# Designing a minibinder against an XRE family antidote protein

How does a small protein grip a surface that is both greasy and charged? Our site, on the XRE family plasmid maintenance system antidote protein of Paludibacter propionicigenes, sets hydrophobic side chains among acidic ones. Covering the former is generally favorable, but burying a carboxylate without a partner is costly.

Target sequence: METFANNIIPFSPTHSGEILRDEIEFINISQRKLATQMGVSYTALNEILNLKRSVSVEFALRVEAVLGLEAEMLMNMQSRYNIQIARTDKTSMQQINRIDSVI

Starting binder, 74 residues: MSMEEYAEIREEFFRILKRVVRIAVEKNFDFEEFEKLLEEELEKTGNEKLIKYADSVEKYYLEELFEFYKAKEQ

A model of the two together, with the target as the first chain:
């Protein structure tokens, strides 16, 4: 029986920066060198690798250009992560849950 | 390693991965069956750098790749 089959959403959605962090470790490239090659600031790269900033479309395309990771896959992962984190935010969900359903 | 070596390893890995995904779709494999076939195909290459890279790919990432490319086959 699949533990995630049917109606269960995984507890720990993956921030797309985790894949990037794993690939950087395998290559053994410094964050500063990679940021230079991607044309992004060190701060932007570091915050994404520490899961403090979401991967944007432009950032994902730069990752694809330099590392070959599929930008679309990274964005799918990031969107899934962002939604699941937001759904655990009680303040935001209290406001959203009060919206009347059209259907 | 150099970025060139990484690119070569990545290119071969994804070529094999996409081929195995296509087979998995044709045979209606689940992830475990896909993973087993992928491991067999990688071992056949005898390419130690490629196998080392594949071992470094975490299961959560491999699952994302499987679902992503499976969706593209349809």
């Amino acid at each position: 029986m699949e533990t995630f089959a049917n109606n269960i959403i995984p507890f720990s959605p993956t921030h797309s920066g985790e894949i990037l962090r794993d690939e950087i470790e395998f290559i053994n490239i410094s964050q500063r060198k990679l940021a230079t090659q991607m044309g992004v600031s060190y701060t932007a790269l570091n915050e994404i690798l520490n899961l403090k900033r979401s991967v944007s479309v432009e950032f994902a395309l730069r990752v694809e250009a330099v590392l070959g990771l599929e930008a679309e896959m990274l964005m799918n992962m990031q969107s899934r992560y962002n939604i699941q984190i937001a759904r655990t935010d009680k303040t935001s969900m209290q406001q959203i849950n009060r919206i009347d359903s059209v259907i | 390693m150099s970025m060139e070596e990484y690119a070569e390893i990545r290119e071969e890995f994804f070529r094999i991965l996409k081929r195995v995904v296509r087979i998995a779709v044709e045979k209606n494999f689940d992830f475990e069956e896909f993973e087993k076939l992928l491991e067999e195909e990688l071992e056949k290459t005898g390419n130690e750098k490629l196998i080392k890279y594949a071992d470094s790919v975490e299961k959560y990432y491999l699952e994302e790749l499987f679902e992503f490319y499976k969706a593209k086959e349809q």

All structures and outcomes here are computed predictions, not measurements.

Initially, the binder's first helix lies against target F26, I27 and L67. Its third helix and the following loop face target I19, D22 and E23, and its fourth helix covers target M73 and M77. Each mutant is made from, and compared with, the best design so far, called the working design.

## Y61→R

Versus the working design, the Y61→R mutant is probably the weaker binder. In the binder's loop, Y61 packs against target I19 and M73. Arginine keeps I19, reaches T14 and forms salt bridges with E18 and D22, but leaves M73. Neighboring binder Y60 also loses target T14. The new charge pairs apparently do not repay the lost packing in this setting.

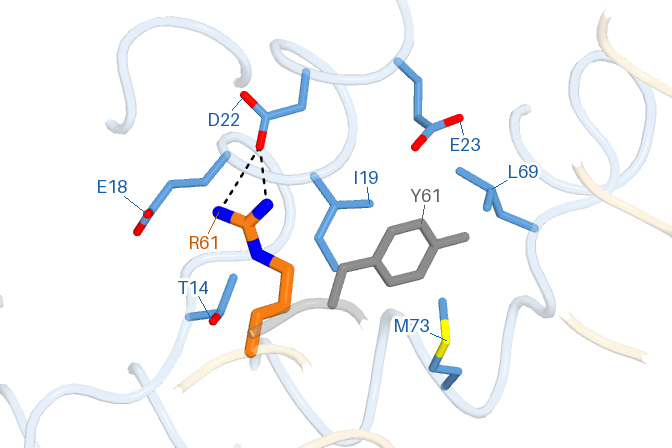
Y61→R near target T14, E18, I19, D22 and M73, with the old side chain gray, the new one orange and target residues blue. These views use one predicted model apiece and draw its polar contacts as dashes; the text goes by what most predictions agree on, which may be fewer bonds.

## Y61→F

Bottom line on Y61→F: poorer predicted binding. Phenylalanine lacks only the hydroxyl and still touches target I19 and M73, so its own contacts do not explain the result. The cost may arise next door, where binder Y60 loses target T14 and I19.

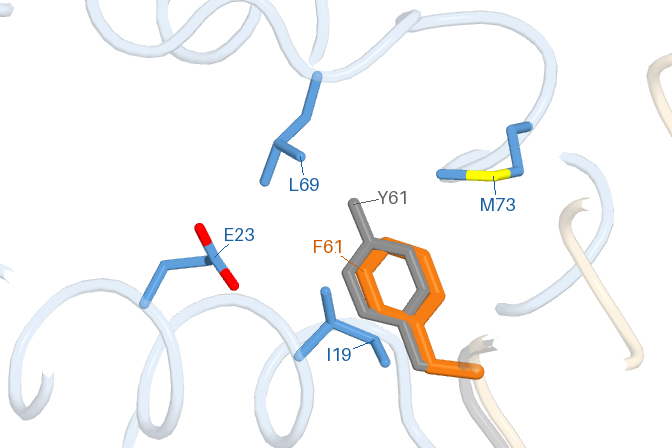
Y61→F with target I19, E23, L69 and M73.

## R10→K

Per the model, R10→K probably does not alter affinity appreciably. On the binder's first helix, R10 hydrogen-bonds to the backbone of target L67 and packs against L67 and G68. Lysine keeps the hydrogen bond and exchanges the packing for a salt bridge with target E23, seemingly an even trade. R10 stays.

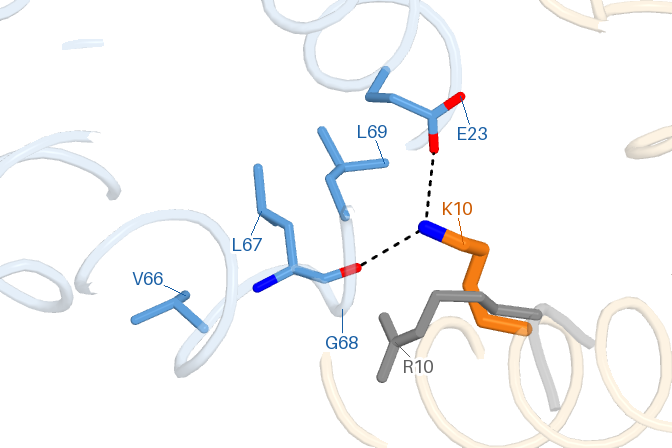
R10→K with target E23, L67 and G68.

## Y61→L

Let's talk about Y61→L. It is predicted to hurt binding badly. Leucine retains target I19 but loses M73, while binder Y60 loses I19 and binder Y6 stops packing against target E23. Leucine probably fills this space less well than a ring, and it offers no polar contact in return.

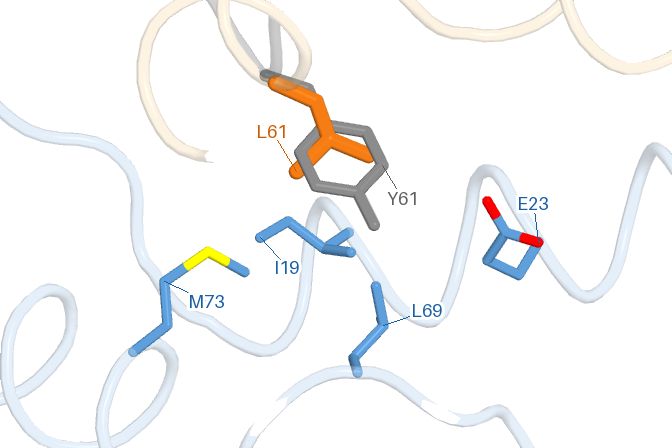
Y61→L with target I19, E23, L69 and M73.

## Y60→K and Y61→R

Versus the working design, the mutant with Y60→K and Y61→R is probably the stronger binder. Binder Y60 gives up packing on target T14 and I19 and a hydrogen bond to D22, and lysine instead bonds to the backbone of target S12. Binder R61 keeps target I19, leaves M73 and pairs with D22. The whole binder shifts, bringing its I9 onto target F26 and its K18 into a salt bridge with target E70.

Because Y61→R alone was unfavorable, its value evidently depends on its neighbor, perhaps through this new pose. Y60→K is not tested alone. Both mutations enter the working design.

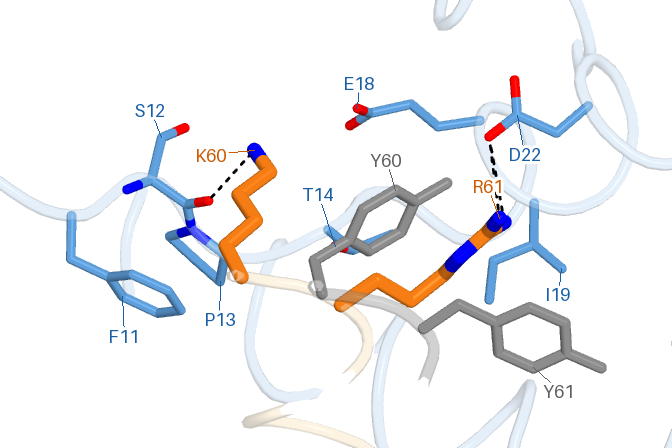
Y60→K and Y61→R with target S12, T14, E18, I19 and D22.

## E8→R

Bottom line on E8→R: predicted binding is essentially unaffected. Neither side chain at this position on the binder's first helix makes lasting contact with the target, so the charge reversal presumably has nothing to act on. E8 stays.

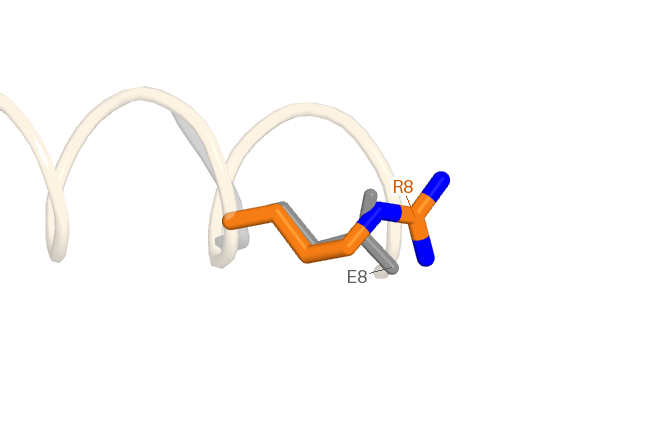
E8→R, with no target residue near enough to draw.

## E58→Y

Per the model, E58→Y probably boosts affinity. On the binder's third helix, E58 sits near target E18, a like charge. Tyrosine removes that pairing, packs against target I19 and hydrogen-bonds to E23. Nearby, binder V57 settles against target D22 and E23, and binder K60 gains a salt bridge with D22, although the first helix sheds some contacts. A ring with a polar tip plausibly suits a spot where hydrophobic and acidic groups meet. Y58 joins the working design.

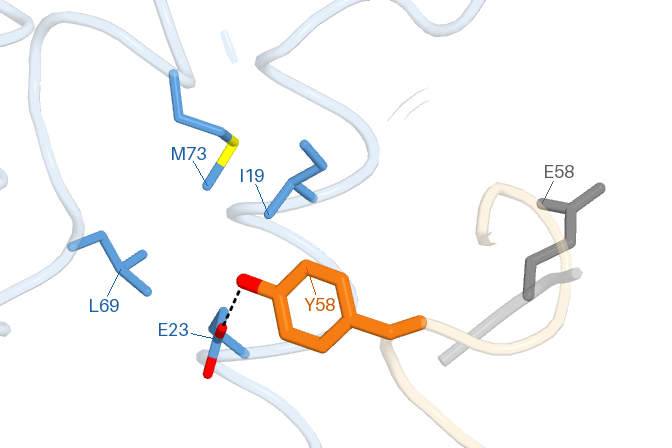
E58→Y with target I19, E23, L69 and M73.

## F68→V

Let's talk about F68→V. It is not expected to change binding much. On the binder's fourth helix, F68 lies against target E72, M73 and N76, whereas valine touches N76 and M77. Binder Y58 picks up target M73, which may compensate for the missing ring. We keep F68.

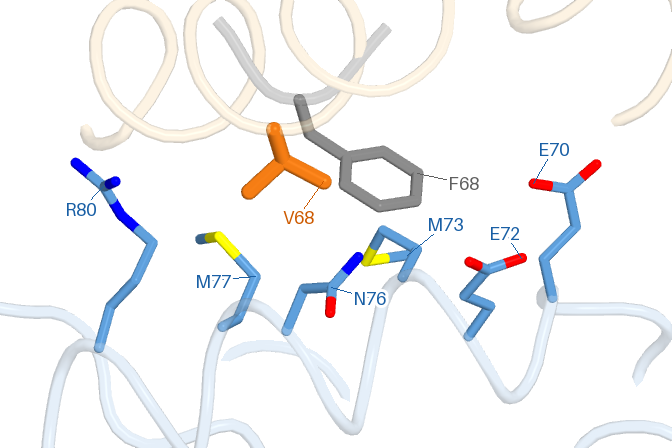
F68→V with target E72, M73, N76 and M77.

## F14→L and F68→Q

Versus the working design, the mutant with F14→L and F68→Q is probably a much weaker binder. Binder F14 only grazes target L69 and M73, and leucine makes no stable contact. Binder Q68 keeps target M73 and N76 and adds a hydrogen bond to N76, but loses E72. Placing an amide against methionine may be costly, or shrinking F14 may disturb the binder's own packing. The double mutant cannot separate these possibilities.

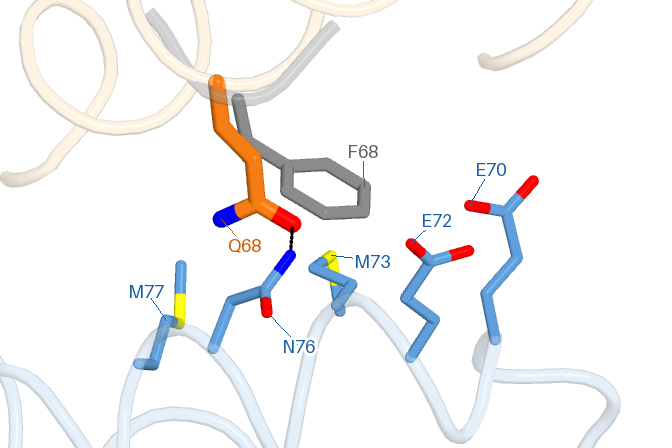
F68→Q with target E70, E72, M73, N76 and M77.

## Y53→L and E63→R

Bottom line on Y53→L with E63→R: poorer predicted binding. Binder Y53 packs against target E23 and F26 and hydrogen-bonds to E23, but leucine keeps only F26. Binder E63 just brushes target F4, and arginine finds no regular partner. First-helix contacts with target F26, I27 and L67 also drop out. Losing the tyrosine is the likelier cause, though it is not isolated.

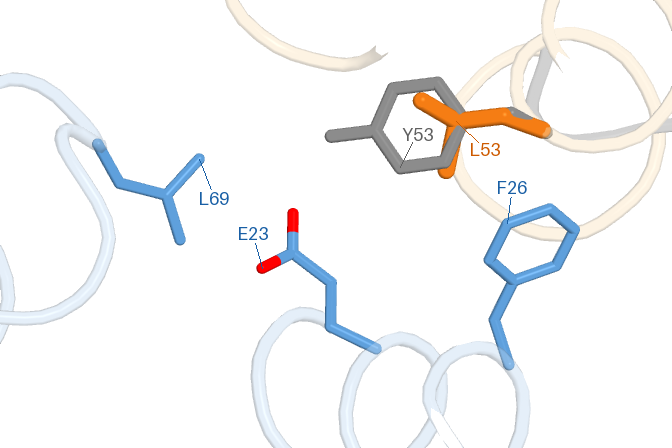
Y53→L with target E23, F26 and L69.

## V57→A and F68→I

Per the model, V57→A with F68→I probably leaves affinity about the same. Alanine reduces binder V57's packing on target D22 and E23 to a light touch. Binder I68 trades target E72 and M73 for M77 and R80, keeping N76. As with valine, a branched hydrophobic residue seems acceptable at 68, although the two mutations could offset each other. Neither is kept.

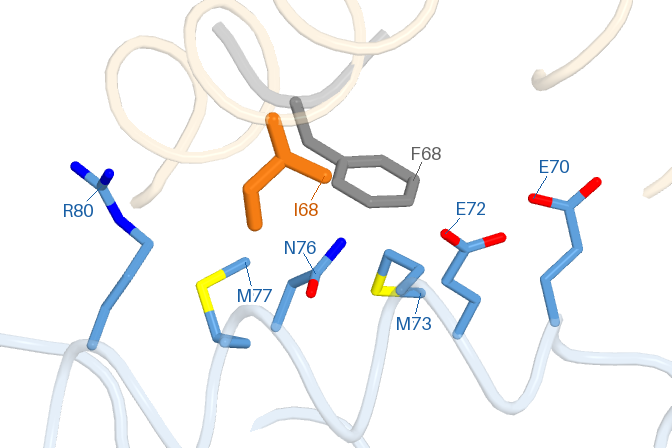
F68→I with target E72, M73, N76, M77 and R80.

## Y6→F and I9→K

Let's talk about Y6→F with I9→K. The pair is predicted to hurt binding. Binder F6 keeps target F26 and I27 but loses L67 and E23, including the hydrogen bond that needs tyrosine's hydroxyl. Binder K9 abandons I9's packing on target F26, and binder M1 lets go of target I27. Either mutation could loosen this end of the helix.

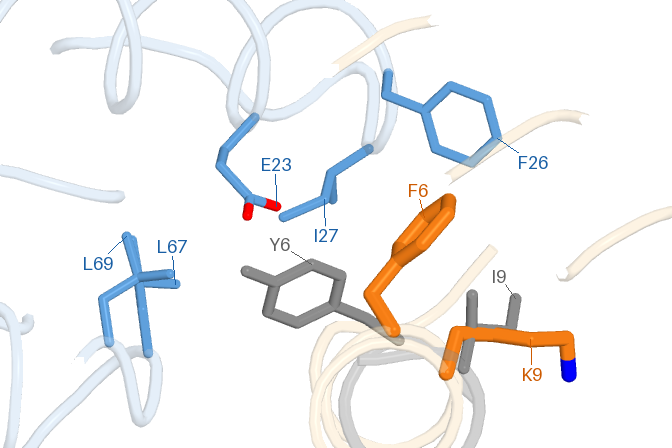
Y6→F and I9→K with target E23, F26, I27 and L67.

## Y58→R

Versus the working design, the Y58→R mutant is probably the weaker binder. Arginine loses the tyrosine's packing on target I19 and hydrogen bond to E23, and merely skims D22. Binder V57 also leaves target D22 and E23. Tyrosine outperforms both glutamate and arginine here, suggesting that its fit matters beyond the removal of a negative charge.

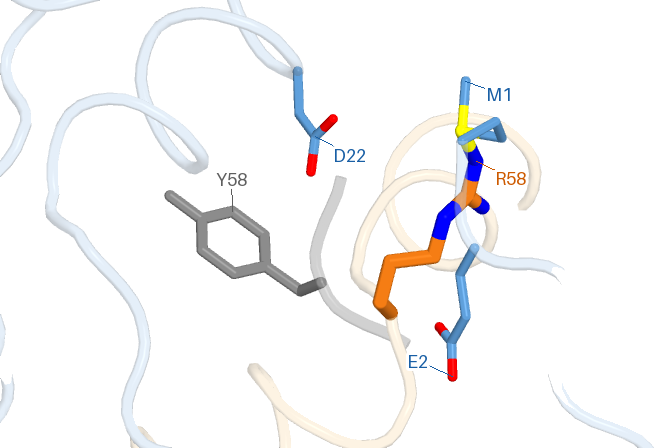
Y58→R with target M1, E2 and D22, the old binder laid onto the new pose.

## Y53→W and E64→I

Bottom line on Y53→W with E64→I: far poorer predicted binding. Binder W53 preserves the packing on target E23 and F26 and the hydrogen bond to E23. On the fourth helix, binder E64 packs against target P10, P13 and M77, hydrogen-bonds to both backbone and side chain of T14, and forms a salt bridge with R80. Isoleucine retains only M77.

Losing this polar network is the obvious suspect. However, binder Y6 and I9 also leave target F26, so the bulkier tryptophan may contribute.

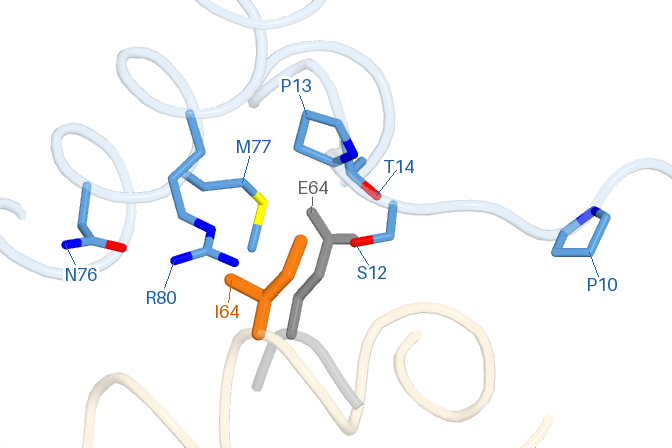
E64→I with target P10, P13, T14, M77 and R80.

## E8→R and K49→D

Per the model, E8→R with K49→D probably makes little difference to affinity. Binder position 8 again stays clear of the target, and either residue at binder position 49 only grazes target F26. Both seem too peripheral for charge to matter, and neither mutation is kept.

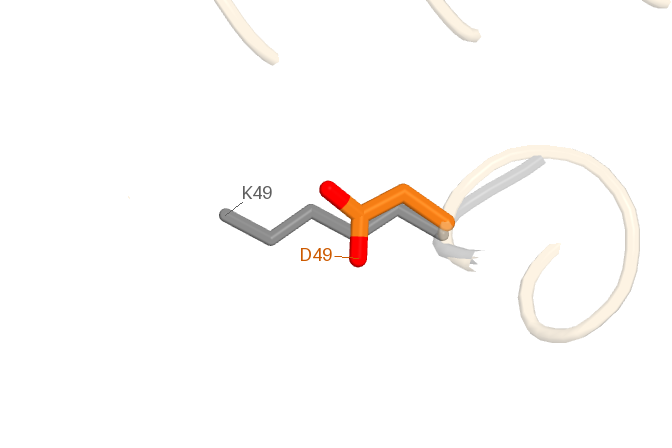
K49→D, with no target residue near enough to draw.

## E63→M

Let's talk about E63→M. It is expected to leave binding roughly unchanged, and E63 stays. The glutamate's faint contact with target F4 disappears, and methionine makes no lasting replacement. This tolerance supports, without proving, the idea that Y53→L drove the earlier loss alongside E63→R.

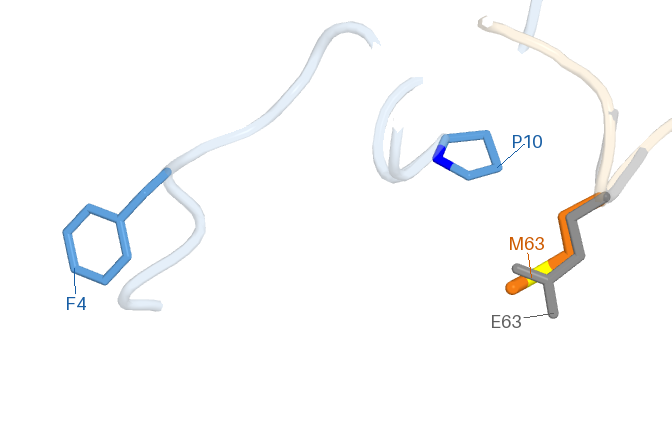
E63→M with target F4 and P10.

## R10→Y and R61→Y

Versus the working design, the mutant with R10→Y and R61→Y is probably a far weaker binder. Binder Y10 still packs against target L67 and G68 but loses L69 and the hydrogen bond to L67's backbone. Binder Y61 keeps target T14, E18 and I19 and adds M77, but replaces the D22 salt bridge with hydrogen bonds to D22 and the E18 backbone. Removing two positive charges facing an acidic surface may outweigh the added contacts, though we cannot divide the cost between them.

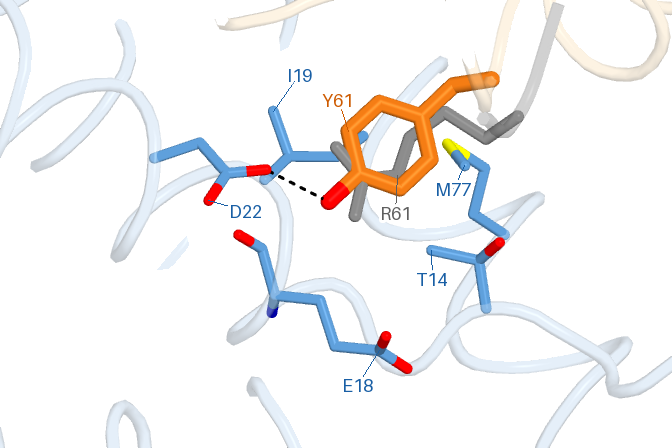
R61→Y with target T14, E18, I19, D22 and M77.

## What this target wants from a binder

The best design carries E58→Y, Y60→K and Y61→R. It has a confidently modelled interface and is predicted to bind far better than the start.

Final sequence: MSMEEYAEIREEFFRILKRVVRIAVEKNFDFEEFEKLLEEELEKTGNEKLIKYADSVYKKRLEELFEFYKAKEQ

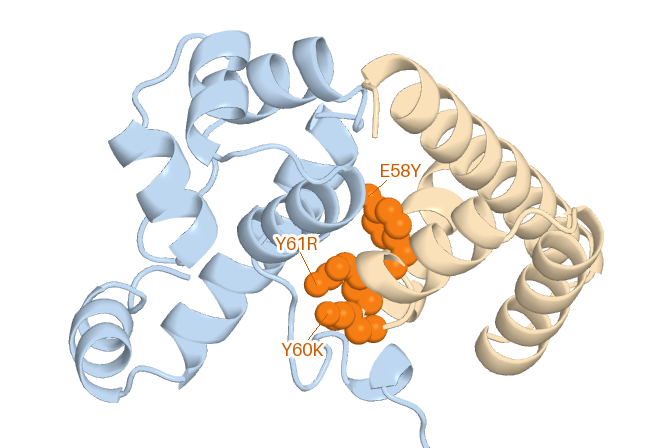
The final complex, with the target pale blue, the binder pale orange and side chains that differ from the start as orange spheres.

The predictions favor tyrosines where hydrophobic surface borders target E23. Binder Y6, Y53 and Y58 all hydrogen-bond to it while packing against target F26 or I19. Y58 has direct support, whereas the evidence for Y6 and Y53 comes from double mutants.

They also favor positive residues at binder 60 and 61, introduced together and ultimately paired with target D22. At binder 10, arginine or lysine can bond to the backbone of target L67. Binder E64 appears worth preserving for its links to target T14 and R80, while binder 68 accepts several hydrophobic shapes. Peripheral positions 8, 49 and 63 seem to offer little gain.

The predictions argue against glutamate or arginine at binder 58, leucine at 61 in the starting loop, and combinations that strip away the polar anchors or the packing on target F26. Positive charge alone is not enough on this acidic site: it appears to help only where the surrounding residues let it fit.